# Reading a nanobody interface on a cupin-domain protein, one replacement at a time

The target is a cupin domain-containing protein from Hymenobacter, and the chain here may be just one domain of it. The binder is a nanobody of 119 residues. The structures and binding outcomes below are computed predictions, not laboratory measurements.

Target sequence: MTRSTPAFRPATDLTWEKTAPGVRRTLIAYNDDLLLVKIEFEAGAVGTLHHHAHSQISYVESGEFTVTVGEETRILHAGDSFYAAPNVPHSVMARQAGTLLDSFSPLREDFLPPSK

Starting nanobody sequence: QVQLQESGGGLVQAGGSLRLSCAASGTIISENPMGWYRQAPGKQREWVAGILTNGITNYADFVKGRFTISRDNAKNTVFLQMNSLKPEDTAVYYCNRLRVVGDFKEGPWGKGTQVTVSS

In silico complex, binder last:
């Protein structure tokens, strides 16, 4: 059986979770193959260097981020994106309060609420 | 128990320089992303600069190249070199761990060190 969200995800249905002081995250939509996440950062908040088997594309909705992918570091602005191939180390640091849209394939099961 | 002791503040004329220090105990600076924050009277505390465990540095936009964060892992100390100071930099400066996605650890704040920039 596949896990999935409903076909339509009005913003009012989204559930936000604090993941650190000044950082919150919501799972916008998913099934076993795809996940879209929105993460809001206060200035100076960090997604520390990590890697995972999931492919990741991230889009800067607002703000500015210092982003490292592999051995390259860039400053990304609203409208910019980065791609982390499977197992490629990456990190982000908000230079201003801002928002990332993160997509993953396959599903990041570690982001789901614990099963009952 | 984490303790953070900031020092190096003072009164300086606009255009001057100061070097702030943050001595840490109960935590290992090289194992934590660290930062400097500041709070002016009547304002919320705001992030100024950060240094990641891999040594990558990042700065708030208002810094505009005037400040440099660094660390000495052997002394377990973080520094902020502040050049070309402006009156709007007047604040109490604090060091602390940066906010990390997925990590709710909040170390206690130190007393901070006052920086006052006169025109």
């Amino acid at each position: 059986m596949t896990r999935s969200t409903p076909a339509f995800r009005p913003a009012t249905d989204l559930t936000w979770e604090k993941t650190a002081p000044g950082v919150r995250r919501t799972l916008i939509a998913y099934n076993d193959d795809l996940l879209l996440v929105k993460i809001e950062f206060e200035a100076g908040a960090v997604g520390t260097l990590h890697h995972h088997a999931h492919s990741q594309i991230s889009y800067v909705e607002s703000g500015e981020f210092t982003v490292t992918v592999g051995e390259e570091t860039r400053i990304l602005h609203a409208g910019d994106s980065f791609y982390a191939a499977p197992n490629v180390p990456h990190s982000v640091m908000a230079r201003q309060a801002g928002t990332l849209l993160d997509s993953f394939s396959p599903l990041r099961e570690d982001f789901l609420p614990p099963s009952k | 128990q984490v303790q953070l002791q900031e020092s190096g503040g003072g009164l300086v004329q606009a255009g001057g320089s100061l070097r702030l220090s943050c001595a840490a105990s109960g935590t290992i600076i090289s194992e934590n992303p660290m930062g400097w924050y500041r709070q002016a009277p009547g304002k919320q505390r705001e992030w100024v600069a950060g240094i990641l465990t891999n040594g990558i540095t990042n700065y708030a936009d208002f810094v505009k190249g005037r400040f440099t964060i660094s660390r000495d892992n052997a002394k377990n100390t973080v520094f902020l070199q502040m050049n070309s100071l402006k009156p709007e930099d007047t604040a109490v400066y604090y060091c602390n761990r940066l906010r990390v996605v997925g990590d709710f650890k909040e170390g206690p704040w130190g007393k901070g060190t006052q920086v006052t920039v006169s025109s």

Binder numbering runs sequentially along the chain, so it won't match the usual antibody schemes.

The starting design sits across a patch of strands and loops, with CDR3 doing much of the work. Binder Arg99 and Val101 both make backbone-to-backbone hydrogen bonds with target Val46, while Gly102 and Asp103 do the same with target Thr19. Arg99 also forms a salt bridge with target Glu42, and Phe104 covers target Lys18, Thr19 and Ala20. Binder Leu52 (CDR2) and Leu98 (CDR3) share a greasy spot made by target Val46 and Met93. Nearby, Asn58 hydrogen-bonds to target Thr66 and Arg95, and framework Trp47 lies against Ala43, Gly44 and Arg95. One awkward feature is binder Asp61, which sits close to target Glu64, a residue of like charge.

This design is the first baseline. Each variant is compared with the baseline of the moment and takes its place only if it is predicted to be better.

## CDR2 against Val46, Met93 and Thr66

The first variant makes two CDR2 replacements, Leu52 to Ile and Asn58 to Asp. Versus the baseline, it is probably by far the weaker binder, so the baseline stays. Leu52 had been resting on target Val46 and Met93, and Asn58 had been hydrogen-bonding to Thr66 and Arg95. With both changed, the model can't place the binder with any confidence. Asp brings a negative charge to a spot that had a neutral side chain, which may hurt, but the pair can't be separated here.

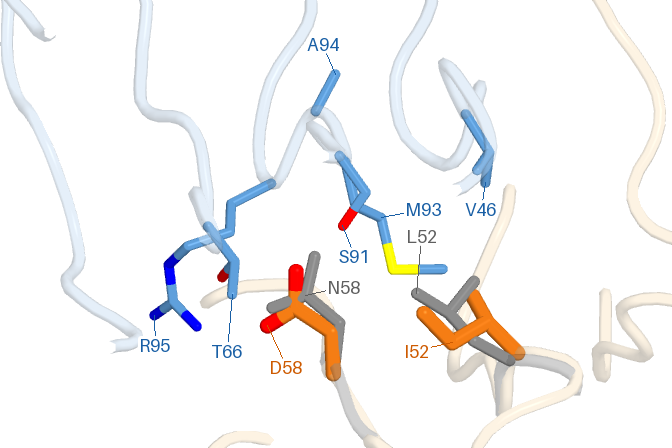
Close-up of Leu52 to Ile and Asn58 to Asp laid onto the earlier design's pose, with old side chains in gray, new ones in orange and target residues, including Val46, Thr66, Met93 and Arg95, in blue. Throughout, dashed lines are the polar contacts of just the one model drawn; the text counts only contacts that most of the models share.

Next, Asn58 is replaced alone, this time with Met. Probably, Asn58 to Met leaves the binder holding the target much less tightly, and the baseline is unchanged. Asn58 has polar partners in target Thr66 and Arg95, as well as contact with Met93. Met is longer and can't replace those side-chain hydrogen bonds, which is a plausible reason for the loss. No reliable pose comes out, so there are no new contacts to check that against.

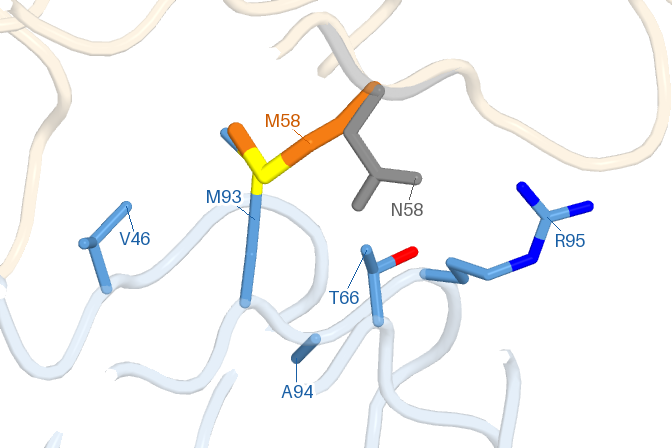
Close-up of Asn58 to Met laid onto the earlier design's pose, with target Val46, Thr66, Met93, Ala94 and Arg95.

The following variant touches both loops, with Leu52 to Ala in CDR2 and Leu98 to Tyr in CDR3. Mutation: Leu52 to Ala plus Leu98 to Tyr; predicted binding call: strongly weakened relative to the baseline, which stays put. Both leucines had been covering target Val46 and Met93. Ala is much smaller and Tyr is bulkier and partly polar, so the original fit is probably lost, though which replacement matters more is unknown. The predicted placement is again unreliable.

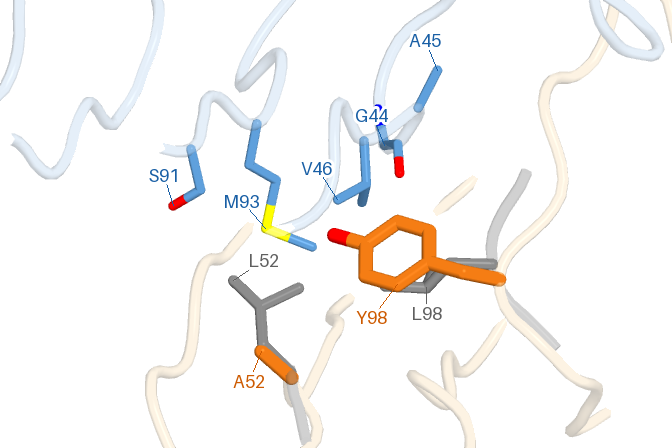
Close-up of Leu52 to Ala and Leu98 to Tyr laid onto the earlier design's pose, with target Gly44, Ala45, Val46, Ser91 and Met93.

Leu52 then changes by itself, to Phe. Carrying Leu52 to Phe, the modelled complex appears far less stable than the baseline, so Leu52 remains. This is a useful single replacement, because Phe is still hydrophobic. Leu52 meets Val46 and Met93 on the target, whereas the Phe version gives no dependable pose. Greasiness alone doesn't seem to be enough, and the larger aromatic ring may simply be too big for the space.

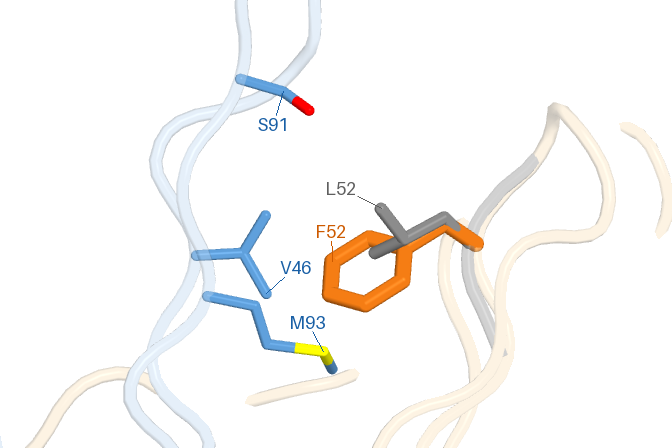
Close-up of Leu52 to Phe laid onto the earlier design's pose, with target Val46, Ser91 and Met93.

Another double variant pairs Pro33 to Gly in CDR1 with Leu52 to Arg in CDR2. Given these replacements, it is expected to fall far short of the baseline in binding the target, and neither is kept. Pro33 only grazes target Thr48, while Leu52 has its nonpolar contacts with Val46 and Met93. Arg would bring a positive charge to that greasy spot, a likely problem. Still, the two changes arrive together, and the model offers no trustworthy pose to divide the blame.

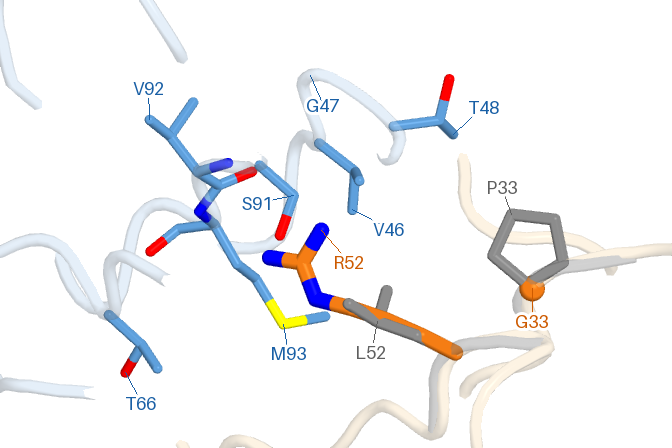
Close-up of Pro33 to Gly and Leu52 to Arg laid onto the earlier design's pose, with target residues including Val46, Thr48, Thr66 and Met93.

## From Met93 across to Glu42 and back

Here Gly50 becomes Ala in CDR2 and Arg99 becomes Ile in CDR3. The Gly50 to Ala and Arg99 to Ile change is predicted to do roughly nothing, and the baseline carries on as it was. Ala50 now makes proper contact with target Met93, which Gly50 only brushed. Ile99 gives up the salt bridge with Glu42 but keeps Pro21, Ala45 and the backbone bond with Val46. Elsewhere, Trp47 gains Met93 while Leu52 loses both Val46 and Met93. These gains and losses may roughly cancel.

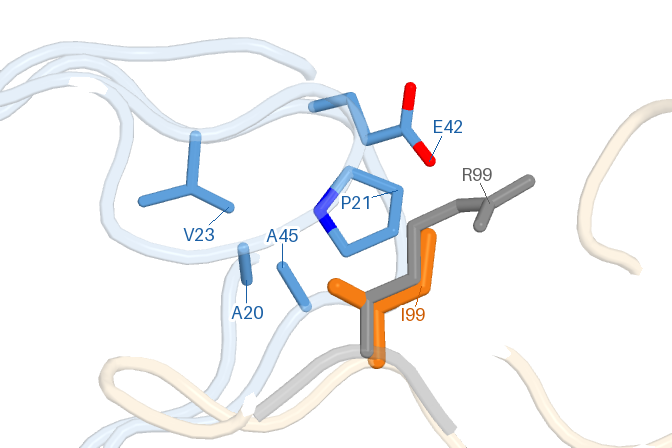
Close-up of Arg99 to Ile, with target Ala20, Pro21, Val23, Glu42 and Ala45.

Two CDR3 positions change next, Leu98 to Pro and Asp103 to Asn. Versus the baseline, this variant is probably the weaker binder by a wide margin, and it is dropped. Leu98 had been touching target Val46 and Met93, and Asp103 had been using its backbone to bond with Thr19. Neither contact can be read with confidence afterwards. Pro is less able to fill the space Leu98 occupied, which may contribute, but the effect of Asn103 isn't isolated.

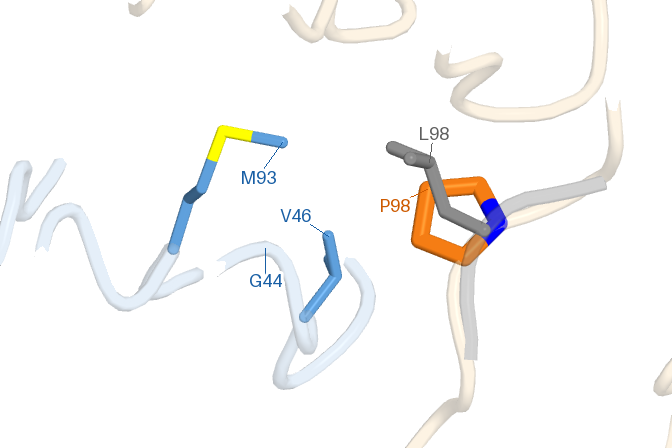
Close-up of Leu98 to Pro, with target Gly44, Val46 and Met93.

Position 58 comes up again, with Asn58 to Gly. Probably, Asn58 to Gly leaves the binder holding the target more tightly, so Gly58 joins the baseline. On paper this looks like a sacrifice: the hydrogen bonds to target Thr66 and Arg95 disappear, leaving only light touches on Thr66 and Met93. In exchange, binder Trp47 gains contact with Met93. One inference is that a polar side chain costs more to bury here than its hydrogen bonds repay. Met58 avoids much of that cost but is large, so small size may matter too.

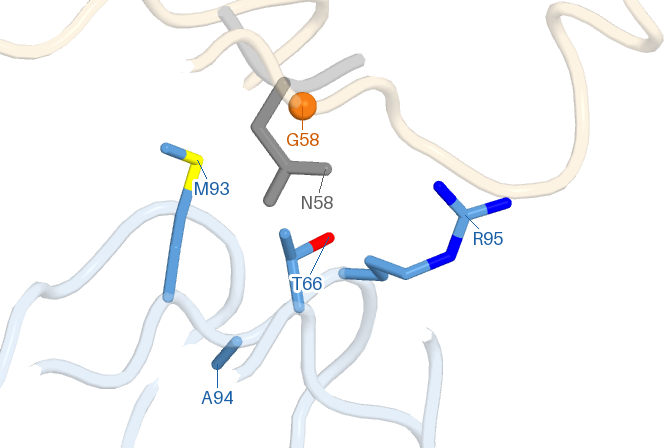
Close-up of Asn58 to Gly, with target Thr66, Met93, Ala94 and Arg95.

## CDR3 along Thr19, Pro21 and Val46

With Gly58 in place, a CDR3 variant combines Val101 to Leu and Glu106 to Asp. Mutation: Val101 to Leu plus Glu106 to Asp; predicted binding call: weakened relative to the baseline, which is retained. Val101 had been contacting target Val23, Phe41 and Gly47. Leu101 reaches Thr19, Val23, Ile39 and Phe41, losing Gly47 but keeping the backbone bond with Val46. Asp106 still touches Pro21. The contact list doesn't explain the drop; the extra bulk of Leu is one possibility, but the pair leaves it open.

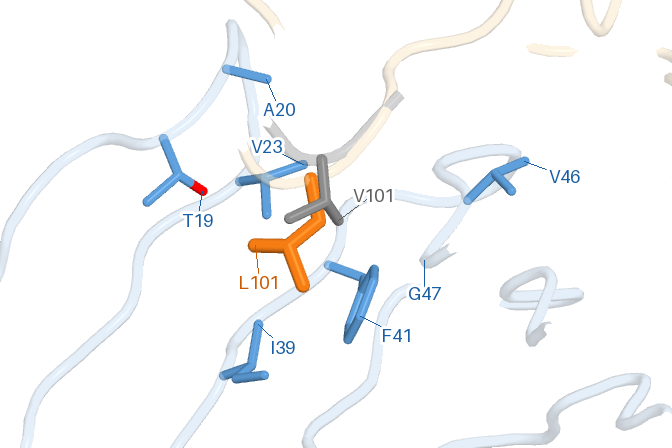
Close-up of Val101 to Leu, with target residues including Thr19, Val23, Ile39, Phe41 and Gly47.

Another CDR3 pair is Arg99 to Pro and Gly107 to Trp. Carrying both, the modelled complex appears more stable than the baseline, so Pro99 and Trp107 are carried forward. Arg99 had a salt bridge with target Glu42 and contacts with Pro21 and Ala45. Pro99 keeps Ala45 and the backbone bond with Val46, but not the salt bridge. Position 107 has no lasting target contact before or after. The salt bridge therefore looks dispensable, although the contacts don't show where the gain comes from or how the two replacements share it.

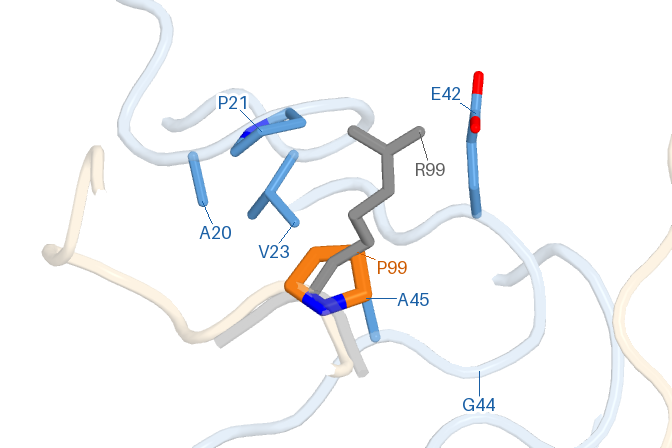
Close-up of Arg99 to Pro, with target Ala20, Pro21, Val23, Glu42, Gly44 and Ala45.

Attention moves to CDR1 for Glu31 to Ser. Given this replacement, the variant is expected to roughly equal the baseline in binding the target, and Glu31 stays. Neither side chain makes a steady contact with the target. Removing a negative charge this far from the partner would plausibly matter little.

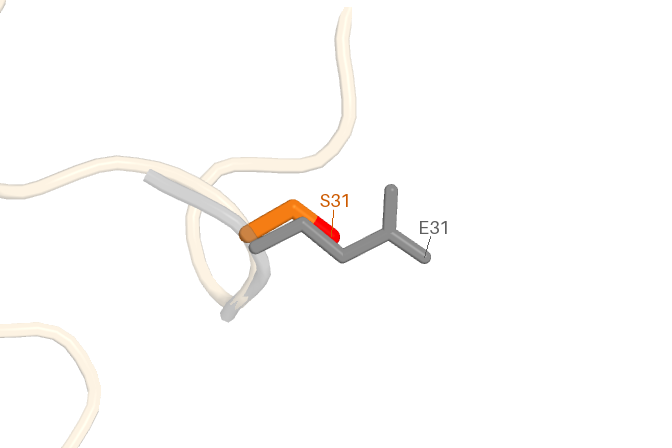
Close-up of Glu31 to Ser, where no target residue is close enough to be drawn.

Back in CDR3, Glu106 is replaced with Met. The Glu106 to Met change is predicted to do almost nothing, and the baseline keeps Glu106. Both side chains lie against target Pro21. That contact apparently needs no charge, since a neutral, hydrophobic side chain does about as well in the prediction.

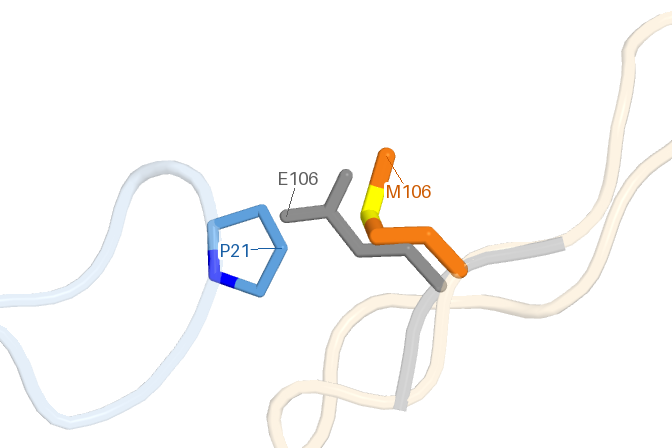
Close-up of Glu106 to Met, with target Pro21.

## Thr66 and Arg95, then Thr19 and Val46

Now position 58 is reversed, Gly58 to Asn, with the newer CDR3 replacements in place. Versus the baseline, the Gly58 to Asn variant is probably the weaker binder, so Gly58 stays. Asn58 recovers its hydrogen bonds to target Thr66 and Arg95 and its contact with Met93, yet the prediction still worsens. That agrees with the earlier swap in the other direction. The visible polar contacts seem not to cover the cost of burying Asn.

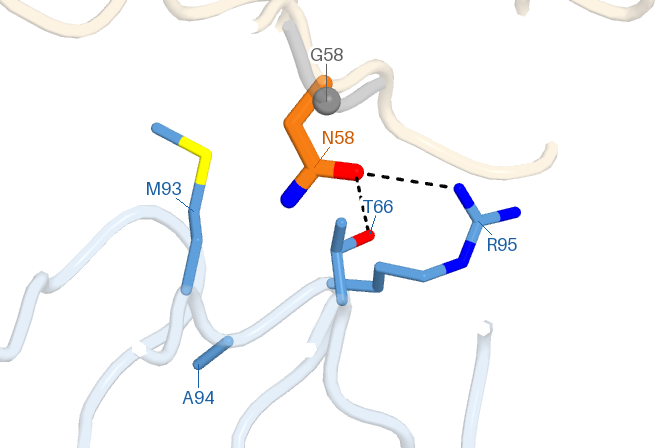
Close-up of Gly58 to Asn, with target Thr66, Met93, Ala94 and Arg95.

Phe104, in CDR3, is then replaced with Pro. Probably, Phe104 to Pro leaves the binder holding the target more tightly, and Pro104 enters the baseline. Phe104 had covered target Lys18, Thr19 and Ala20, while Pro104 makes only light contact with Thr19, Ala20 and Pro21. The neighbors pick up the slack: Val101 gains Val23 and Ile39, and the backbone of Gly102 hydrogen-bonds to Thr19. Losing the bulky aromatic ring may let this stretch settle better against the target.

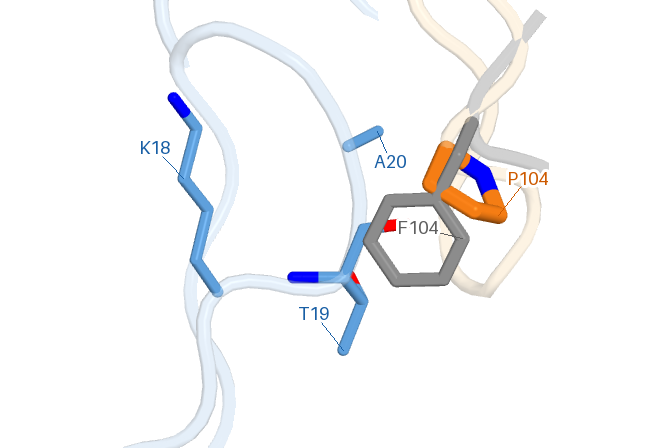
Close-up of Phe104 to Pro, with target Lys18, Thr19 and Ala20.

Position 99 gets a single replacement, Pro99 to Met. Mutation: Pro99 to Met; predicted binding call: weakened relative to the baseline, which keeps Pro99. Met99 still touches target Pro21 and Ala45 and still makes the backbone bond with Val46. The listed loss is at a neighbor, where Val101 no longer reaches Ile39. Met is longer and more flexible than Pro, which may disturb the loop, but the direct contacts at position 99 don't account for the drop.

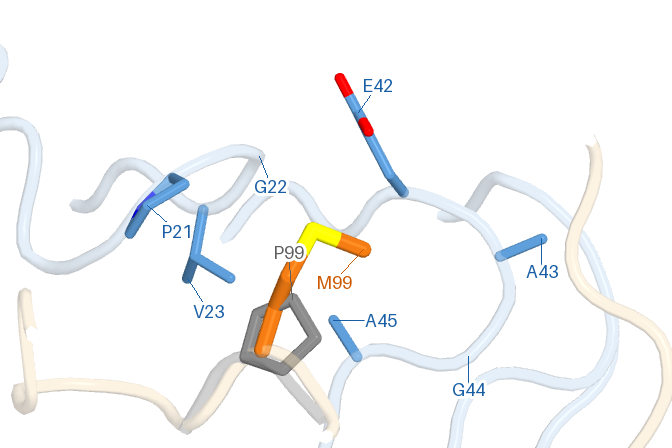
Close-up of Pro99 to Met, with target residues including Pro21, Val23, Glu42, Gly44 and Ala45.

The next CDR3 pair is Gly102 to Asn and Pro104 to Leu. Carrying both, the modelled complex appears about as stable as the baseline, and neither replacement is adopted. Asn102 keeps a backbone bond with target Thr19 and adds a hydrogen bond to Arg25, while Leu104 covers Lys18, Thr19 and Ala20. Against that, Val101 loses Val23 and Ile39. New contacts at the edge may be paid for by lost nonpolar contact at Val101.

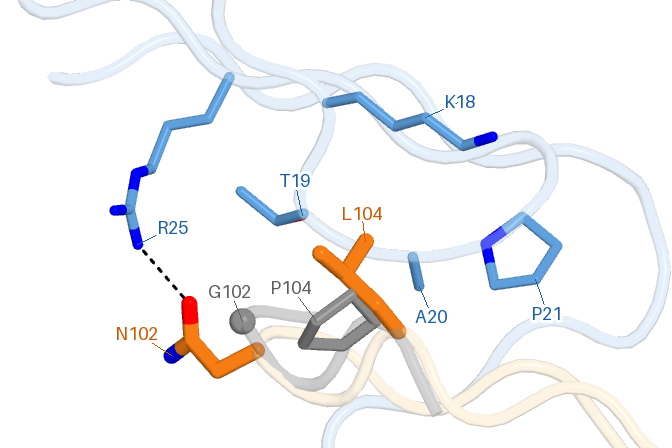
Close-up of Gly102 to Asn and Pro104 to Leu, with target Lys18, Thr19, Ala20, Pro21 and Arg25.

Position 98 is now tested alone, with Leu98 to Arg. Given Leu98 to Arg, the variant is expected to fall far short of the baseline in binding the target, so Leu98 stays. Leu98 rests on target Val46, a nonpolar partner. Arg puts a positive charge there, probably a poor match, and the model no longer finds a convincing pose.

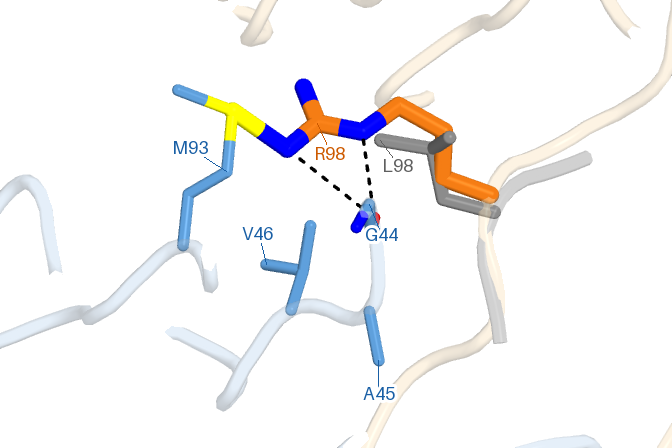
Close-up of Leu98 to Arg, with target Gly44, Ala45, Val46 and Met93.

The best design overall is therefore the baseline carrying Asn58 to Gly, Arg99 to Pro, Gly107 to Trp and Phe104 to Pro. It is predicted to bind far better than the starting nanobody, with a confidently modelled interface.

Final nanobody sequence: QVQLQESGGGLVQAGGSLRLSCAASGTIISENPMGWYRQAPGKQREWVAGILTNGITGYADFVKGRFTISRDNAKNTVFLQMNSLKPEDTAVYYCNRLPVVGDPKEWPWGKGTQVTVSS

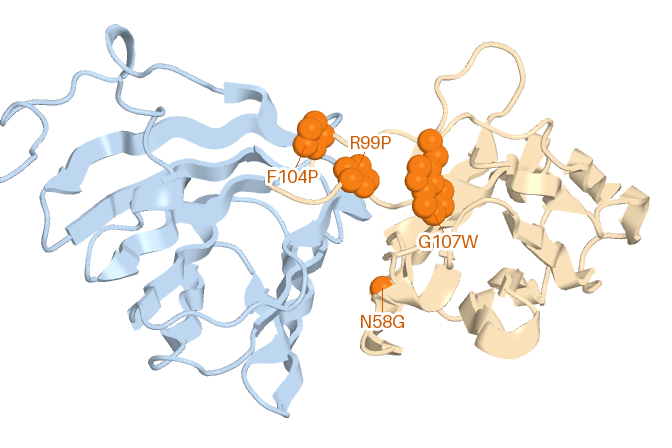
The whole final complex, with the target in pale blue, the binder in pale orange and the side chains that differ from the start as orange spheres.

## What this target wants from a binder

The predictions favor a compact, nonpolar center over target Val46 and Met93. Leu52 and Leu98 supply it. Phe at 52 and Arg at 98 each fail badly on their own, so the advice is to keep medium-sized, uncharged, hydrophobic side chains there. The other replacements tried at these positions came in pairs, and all of those pairs do far worse too.

At position 58, the predictions favor Gly. Asn is worse in both comparisons despite its hydrogen bonds, and Met is far worse than Asn. Asp was tried only alongside a change at Leu52, so its own effect is unresolved. Trp47 helps cover the neighboring surface, touching Ala43, Gly44, Met93 and Arg95 in the final model. Asp61 now has a salt bridge with target Arg95, though Glu64 remains uncomfortably close.

Along CDR3, the backbone bonds with target Val46 and Thr19 are worth preserving. Pro99 is favored over Met99, and the old salt bridge to Glu42 seems unnecessary. How much of the earlier gain belongs to Pro99 rather than Trp107 is unknown. Val101 suits the nonpolar surface formed by Val23, Ile39, Phe41 and Gly47; Leu101 looks doubtful, but was tested only with Asp106.

Pro104 is favored over Phe104. Leu104 together with Asn102 gives no clear gain, so extra contacts near Thr19 shouldn't be counted as progress by themselves. Position 106 tolerates either Glu or Met against Pro21, and position 31 appears free to vary between Glu and Ser. The main things to avoid are charge or excess bulk in the Val46 and Met93 area, and polar contacts at position 58 that look good on paper but don't improve the prediction.